# Changes to a minibinder against YwnA

The starting design was a helical minibinder of 73 residues, set against YwnA, a putative HTH-type transcriptional regulator from Bacillus subtilis. All structures and binding outcomes here were predicted by computer rather than measured.

Target sequence: MINSRLAVAIHILSLISMDEKTSSEIIADSVNTNPVVVRRMISLLKKADILTSRAGVPGASLKKDPADISLLEVYRAVQKQEELFAVHENPNPKCPVGKKIQNALDETFESVQRAMENELASKSLKDVMNHLF

Starting design: SAVRRRLGITDDDFDDIIDVYLNFDFKNGSVDDFYALAAAATGHATADAREVILDLFYDEDGTYDFERARRRQ

Predicted structure:
């Protein structure tokens, strides 16, 4: 499964945008996941300066307007590994065919990675919220 | 948590366990399958993965949270 972290994060941000007092338990129920997942995503979003909170004030709030929150920055905030196609092992470097195949795969995967990142950068949280609501 | 520190569960390990949870087929898999996948993803023993999962993911009854996840799917 490619990447439910981004979907969960966008869902979290959408709910918080609508009601800053929403608890992680309420968010988890809406997302249909465990509150520990929600709390981890919120922690990562705070570390990336997408969310903020204050001691003694319930909830979290967006640090900037939904139109100014790109999906790329959300993706980068919550993904442990930003690359879609990390390769664990290279072919035998002494095999000319294996080396050529590895280079072709690397170039192709880099191109797909850039296309995905460019598309995410072109979309904002507001764009998603307008589609869903 | 104290359990995470005692067992040497890093932030990377915690994130790996979160990803296993998010992708696990709770409808068709057993709780032991989940613990085994978490152990494999983090390089920890299955008993250690189980202990940290019970501490982090489960409410008052660890068995109950697995059944909640199953029902959600």
């Amino acid at each position: 499964m490619i990447n439910s972290r981004l979907a969960v994060a966008i869902h979290i941000l959408s709910l918080i945008s609508m009601d800053e007092k929403t608890s992680s338990e309420i968010i988890a129920d809406s997302v249909n996941t465990n509150p520990v997942v929600v709390r981890r995503m919120i922690s990562l979003l705070k570390k990336a300066d997408i969310l903020t909170s204050r001691a003694g004030v319930p909830g979290a709030s967006l640090k900037k307007d939904p139109a100014d929150i790109s999906l790329l920055e959300v993706y980068r905030a919550v993904q442990k590994q930003e690359e879609l196609f990390a390769v664990h092992e290279n072919p035998n470097p002494k095999c000319p065919v294996g080396k050529k195949i590895q280079n072709a795969l690397d170039e192709t995967f880099e191109s797909v990675q850039r296309a995905m990142e460019n598309e995410l950068a072109s979309k904002s949280l507001k764009d998603v919220m307008n589609h869903l609501f | 948590s104290a359990v995470r520190r005692r067992l040497g569960i890093t932030d990377d390990d915690f994130d790996d366990i979160i990803d296993v949870y998010l992708n696990f087929d709770f409808k068709n898999g057993s709780v032991d399958d989940f613990y085994a996948l978490a152990a494999a993803a983090t390089g920890h023993a299955t008993a250690d993965a189980r202990e940290v999962i019970l501490d982090l993911f489960y409410d008052e009854d660890g068995t109950y949270d697995f059944e909640r996840a199953r029902r959600r799917q």

The binder's helix 2 supplied most of the interface. Its D15 formed salt bridges with target R5 and R40, D19 with target R5, and D16 with target K80. Alongside these, F14, I18, Y21 and L22 covered a patch around target V36 and V37. F57 in helix 4, with D65 and R72 in helix 5, met the target loop from N32 to N34. Below, residues belong to the binder unless marked as the target's.

## Round 1: L56->V

With L56->V included, the binder was predicted to track the starting design closely. In helix 4, leucine had only grazed target V36, whereas valine rested against it. Meanwhile, F14 lost contact with target V36 and D12 with target K80, which may have offset any gain. The change was not kept.

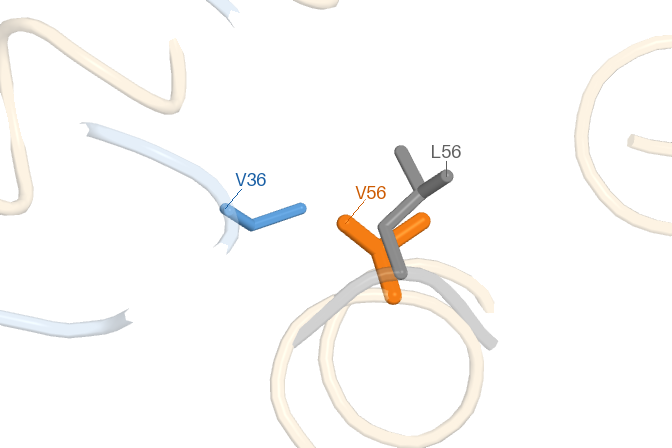
L56->V beside target V36, with the old side chain gray, the new one orange and the target residue blue. Each close-up shows one of several predicted models, with close polar atoms joined by dashes; only those that persist from model to model count as bonds in the text.

## Round 2: D15->Q and Y21->H

Relative to the starting design, the variant with D15->Q and Y21->H was predicted to bind far worse. D15 had paired with target R5 and R40, while Y21 lay against target N34 and V37. Glutamine lacks the charge for those salt bridges, and histidine offers a smaller, more polar ring. Either could have been responsible, and the variant could not be placed reliably on the target. Both were dropped.

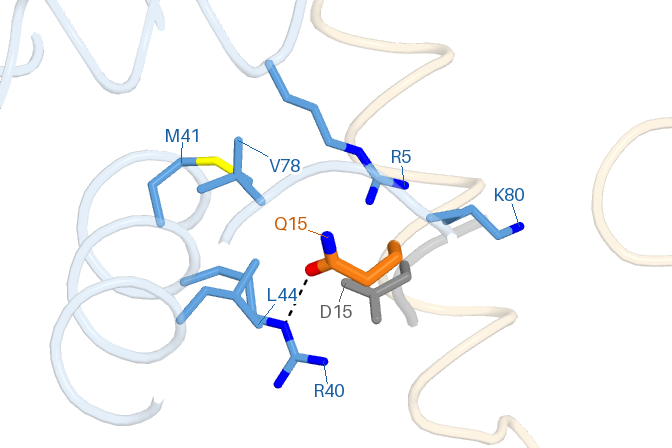
D15->Q with nearby target residues, including R5, R40 and K80.

## Round 3: H44->F, I53->V and Y64->F

The sequence containing H44->F, I53->V and Y64->F bound with about the same modelled tightness as the start. These positions, in a loop, helix 4 and helix 5 respectively, had no lasting target contact before or after. Elsewhere, I18 gained contact with target V36 as F57 lost it. The starting design stayed in place.

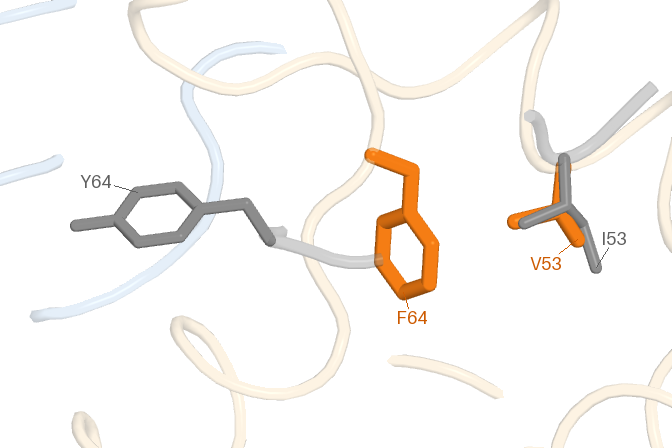
Y64->F and I53->V, with the old binder overlaid on the new pose and no target residue near enough to draw.

## Round 4: E60->K

Carrying E60->K, the binder was predicted to bind better than the start. Neither side chain at this loop position touched the target steadily, so contacts did not explain the gain. Replacing an acid with a base may have eased repulsion within this very acidic binder. The variant became the best design so far.

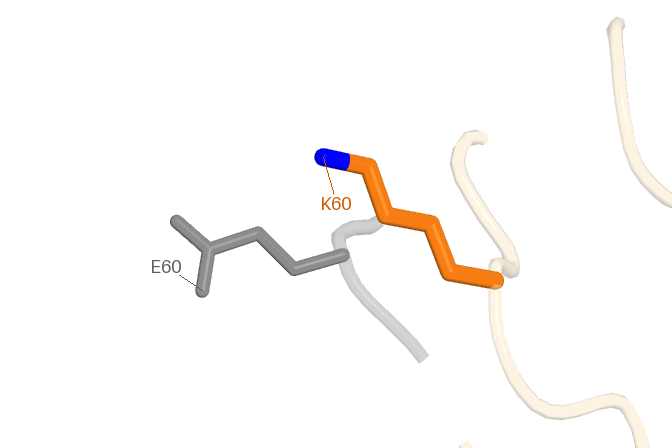
E60->K, with the old binder overlaid on the new pose and no target residue close by.

## Round 5: A49->V and E67->D

For A49->V with E67->D, predicted affinity diminished versus the best design so far. Neither position, in helices 4 and 5, engaged the target directly. Among other shifts, F14 came away from target V36 and F57 stopped leaning on target N34. Valine and aspartate both favor helices less than the residues they replaced, so the cost may have been structural. Neither was kept.

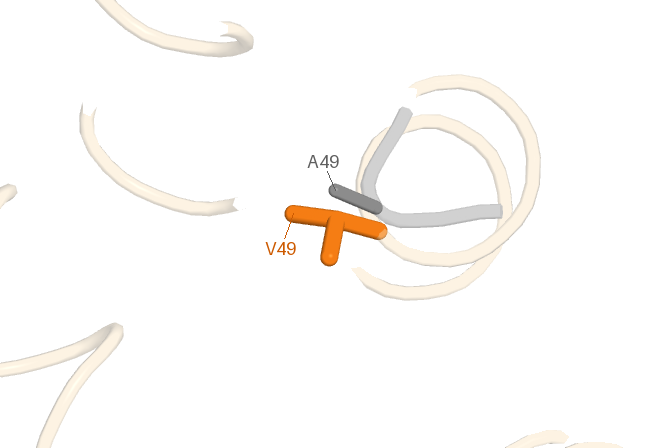
A49->V, with no target residue within drawing range.

## Round 6: R4->A, Y58->G and R72->Q

Were R4->A, Y58->G and R72->Q adopted, the target was expected to be held more weakly. Q72 preserved arginine's backbone hydrogen bond to target N32 but no longer lay against target T33. Positions 4 (helix 1) and 58 (a loop) made no steady target contact, though glycine might have loosened the chain next to F57. The cause was not isolated, and all three were discarded.

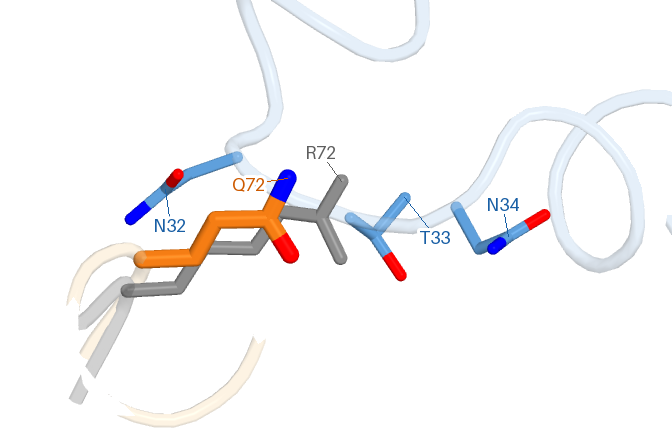
R72->Q beside target N32, T33 and N34.

## Round 7: F14->L and V52->A

With F14->L and V52->A included, the binder was predicted to slightly outbind the best design so far. L14 gave up phenylalanine's contact with target V36 but stayed against target R40, which D11 and I18 now touched too. Position 52 in helix 4 remained off the interface. Smaller side chains may have let helix 2 settle against the arginine. Both changes were carried forward with K60.

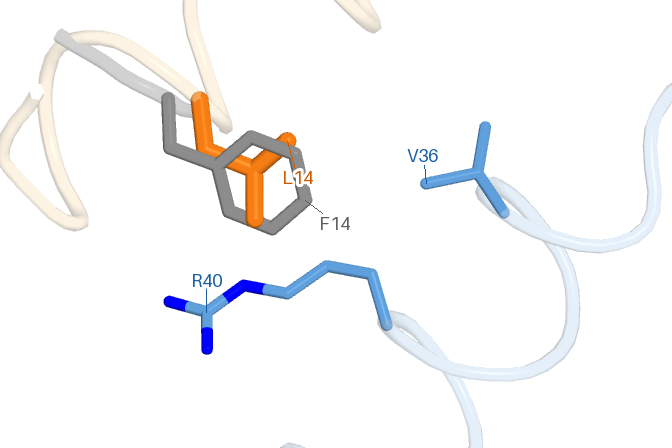
F14->L beside target V36 and R40.

## Round 8: F26->Y, L56->M and R72->Q

Relative to the best design so far, F26->Y, L56->M and R72->Q gave about the same predicted binding. Loop position 26 had no steady contact, and methionine, like leucine, merely brushed target V36 and R39. Q72 hydrogen-bonded to target N32 but lost arginine's hold on target T33. A new salt bridge from D11 to target R40 may have helped compensate. None was retained.

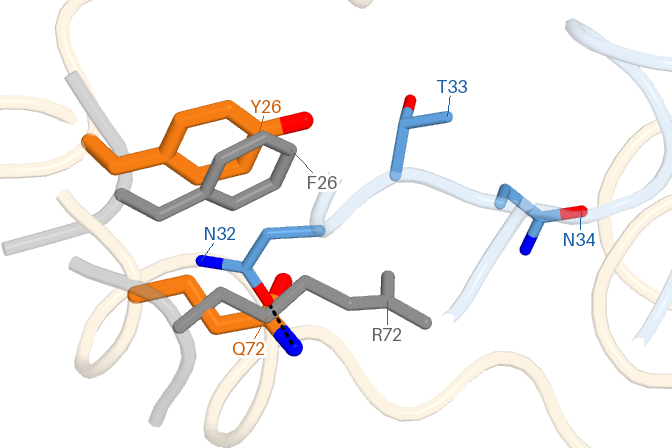
R72->Q and F26->Y, shown with target N32, T33 and N34.

## Round 9: I18->E, Y21->H and F57->L

The sequence containing I18->E, Y21->H and F57->L was modelled as binding far more loosely. I18 had touched target V37 and R40, while the two aromatic rings covered target N34, V36 and V37 between them. No trustworthy arrangement emerged for the variant. Adding charge to this largely nonpolar patch while shrinking its cover plausibly disrupted it. The set was rejected.

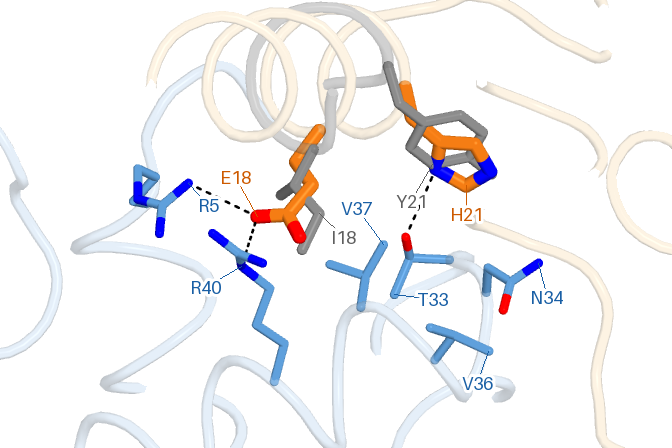
I18->E and Y21->H with target residues including N34, V36, V37 and R40.

## Round 10: F57->H and R72->L

Carrying F57->H and R72->L, the binder was expected to bind far worse than the best design so far. H57 still touched target V36 but lost target N34. L72 stayed against target N32 and T33, without arginine's hydrogen bond to the latter's backbone. That bond had also gone in round 8 at no net cost, which cast suspicion on the more polar histidine without proving it responsible. Both were dropped.

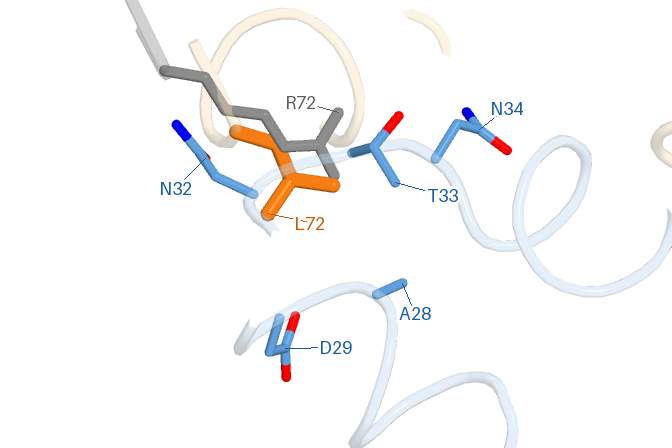
R72->L with target A28, D29, N32, T33 and N34.

## Round 11: R68->K

For R68->K, computed affinity stayed near that of the best design so far. The swap conserved positive charge at a helix 5 position with no stable target contact. Elsewhere, D11 gained a salt bridge to target R40, while R72 lost its backbone hydrogen bond to target N32. Arginine was retained.

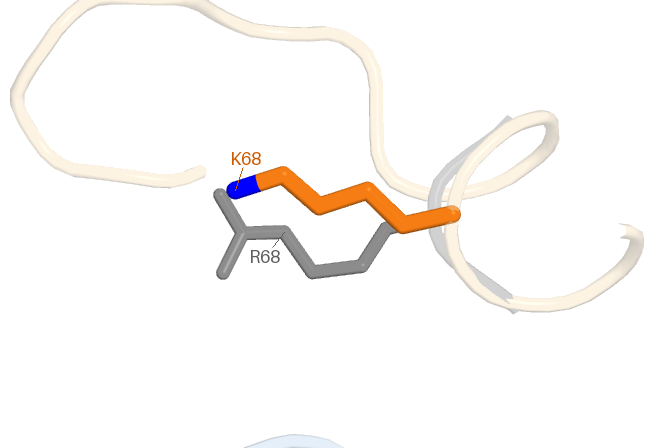
R68->K, with no target residue near enough to show.

## Round 12: D11->E and L14->Q

Were D11->E and L14->Q adopted, the target was predicted to be held far more weakly. Both helix 2 residues had rested on target R40, and neither replacement kept a steady contact. D15 also lost its backbone hydrogen bond to target R5, and I18 left target V37. Polar glutamine may have been a poor partner for the arginine's hydrocarbon stem, though the longer acid could have contributed. Neither was kept.

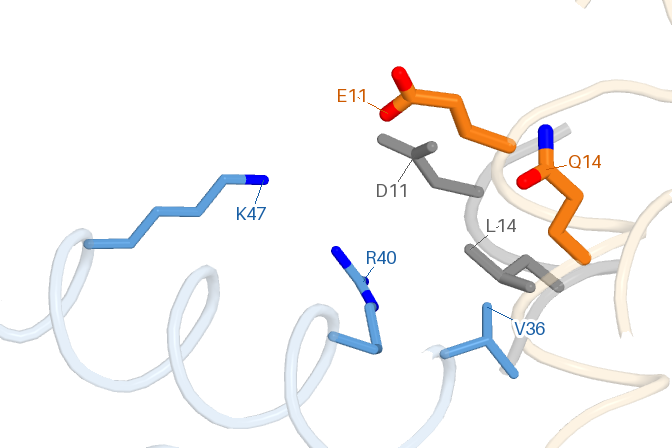
D11->E and L14->Q with target V36, R40 and K47.

## Round 13: A2->R, L14->F and E67->D

With A2->R, L14->F and E67->D included, predicted binding tracked the best design so far closely. The restored phenylalanine reached target V36 as well as R40, while D11 lost its contact with that arginine. Positions 2 and 67, in helices 1 and 5, stayed off the interface. Either hydrophobic residue seemed workable at position 14, and the changes were not taken up.

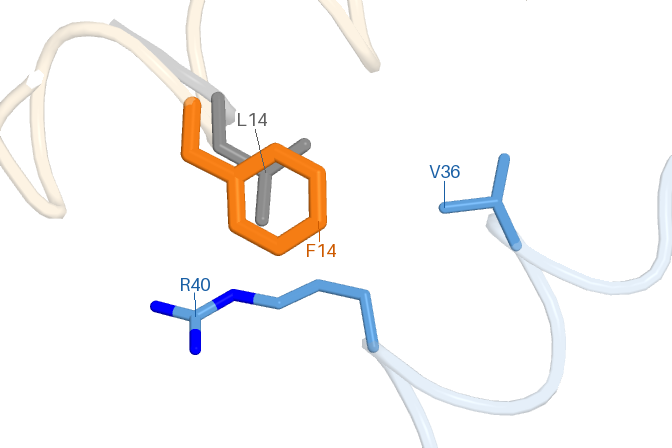
L14->F beside target V36 and R40.

## Round 14: G29->N, L37->A and H44->F

Relative to the best design so far, G29->N, L37->A and H44->F left modelled binding about the same. Positions 29 and 44 lay in loops and 37 in helix 3, all without persistent target contact. L22 gained contact with target R5, and F57 a backbone hydrogen bond to target N34, to no evident advantage. These changes were set aside.

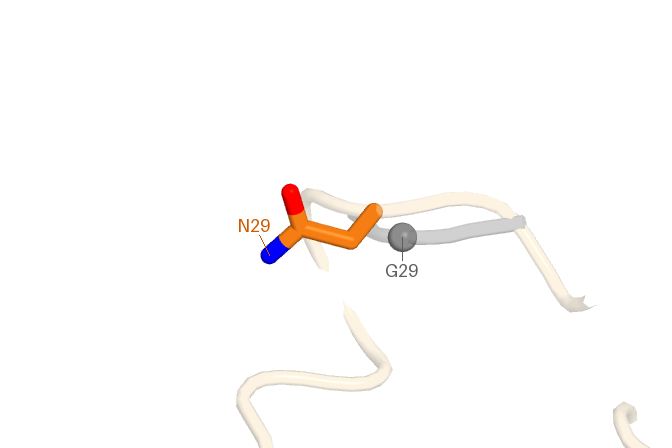
G29->N, with no target residue close enough to appear.

## Round 15: S30->T, L54->R and R72->Q

The sequence containing S30->T, L54->R and R72->Q was predicted to bind more tightly than the best design so far. Q72 again hydrogen-bonded to target N32 and released target T33. Positions 30 (a loop) and 54 (helix 4) made no steady contact, but L56 settled onto target V36 and F57 gained a backbone hydrogen bond to target N34. Since R72->Q had earlier accompanied both a loss and a tie, it could not be credited alone. All three were carried forward.

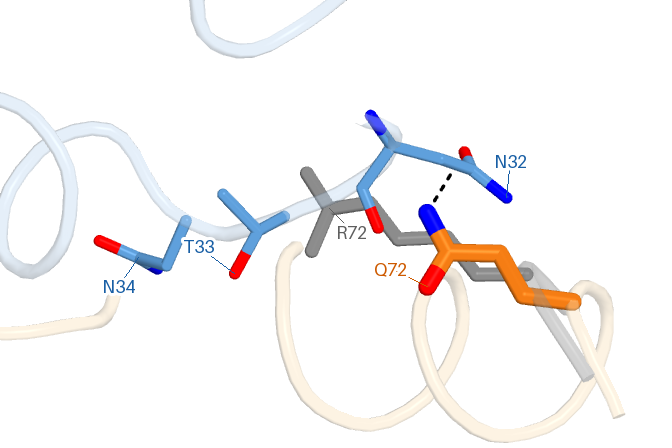
R72->Q next to target N32, T33 and N34.

## Round 16: D11->Y and L22->E

Carrying D11->Y and L22->E, the binder was computed to bind far worse than the best design so far. D11 had touched target R40 and L22 target V37, but the variant's position was too uncertain to assign contacts. Glutamate probably suited the valine poorly, and tyrosine put bulk in place of an acid near the arginine. Both were discarded.

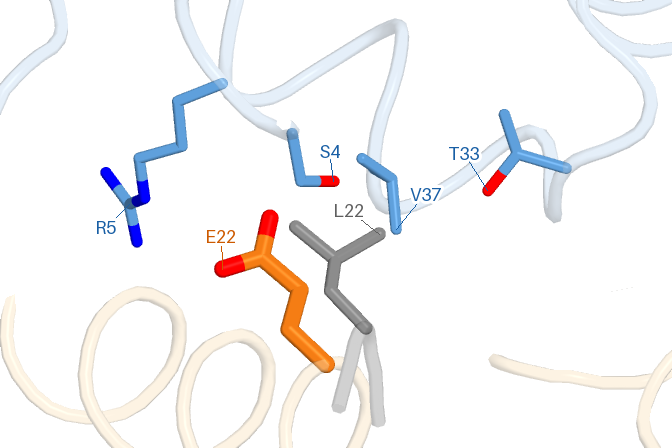
L22->E with target S4, R5, T33 and V37.

## The final design and what the target favors

The best design overall came from round 15 and combined F14->L, S30->T, V52->A, L54->R, E60->K and R72->Q. It was predicted to bind far better than the start, with moderate confidence in the interface.

Final design: SAVRRRLGITDDDLDDIIDVYLNFDFKNGTVDDFYALAAAATGHATADAREAIRDLFYDKDGTYDFERARRQQ

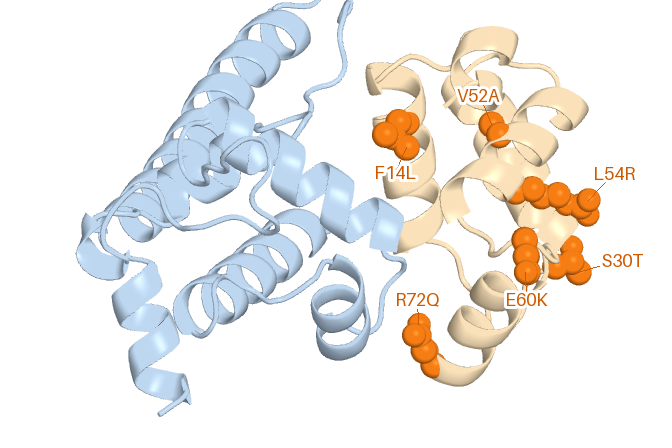
The final complex, with the target pale blue, the binder pale orange and side chains that differ from the start as orange spheres.

The predictions favored a helix 2 that paired acids with a nonpolar face. D15, D16 and D19 met target R5, R40 and K80, while D11 and L14 lay against target R40, and I18, Y21 and L22 covered target V37. Phenylalanine also served at position 14. Along the target loop, the favored designs kept aromatic F57 against target N34 and neighboring V36, D65 hydrogen-bonded to target N34, and glutamine or arginine at position 72 beside target N32. Positions off the interface mattered too, most clearly K60.

The changes to avoid were those that made the hydrophobic positions 14, 18, 21, 22 or 57 more polar or charged. Every large predicted loss included such a change, though always with others, so removing the charge of D15, replacing D11 or placing leucine at position 72 also remained suspect.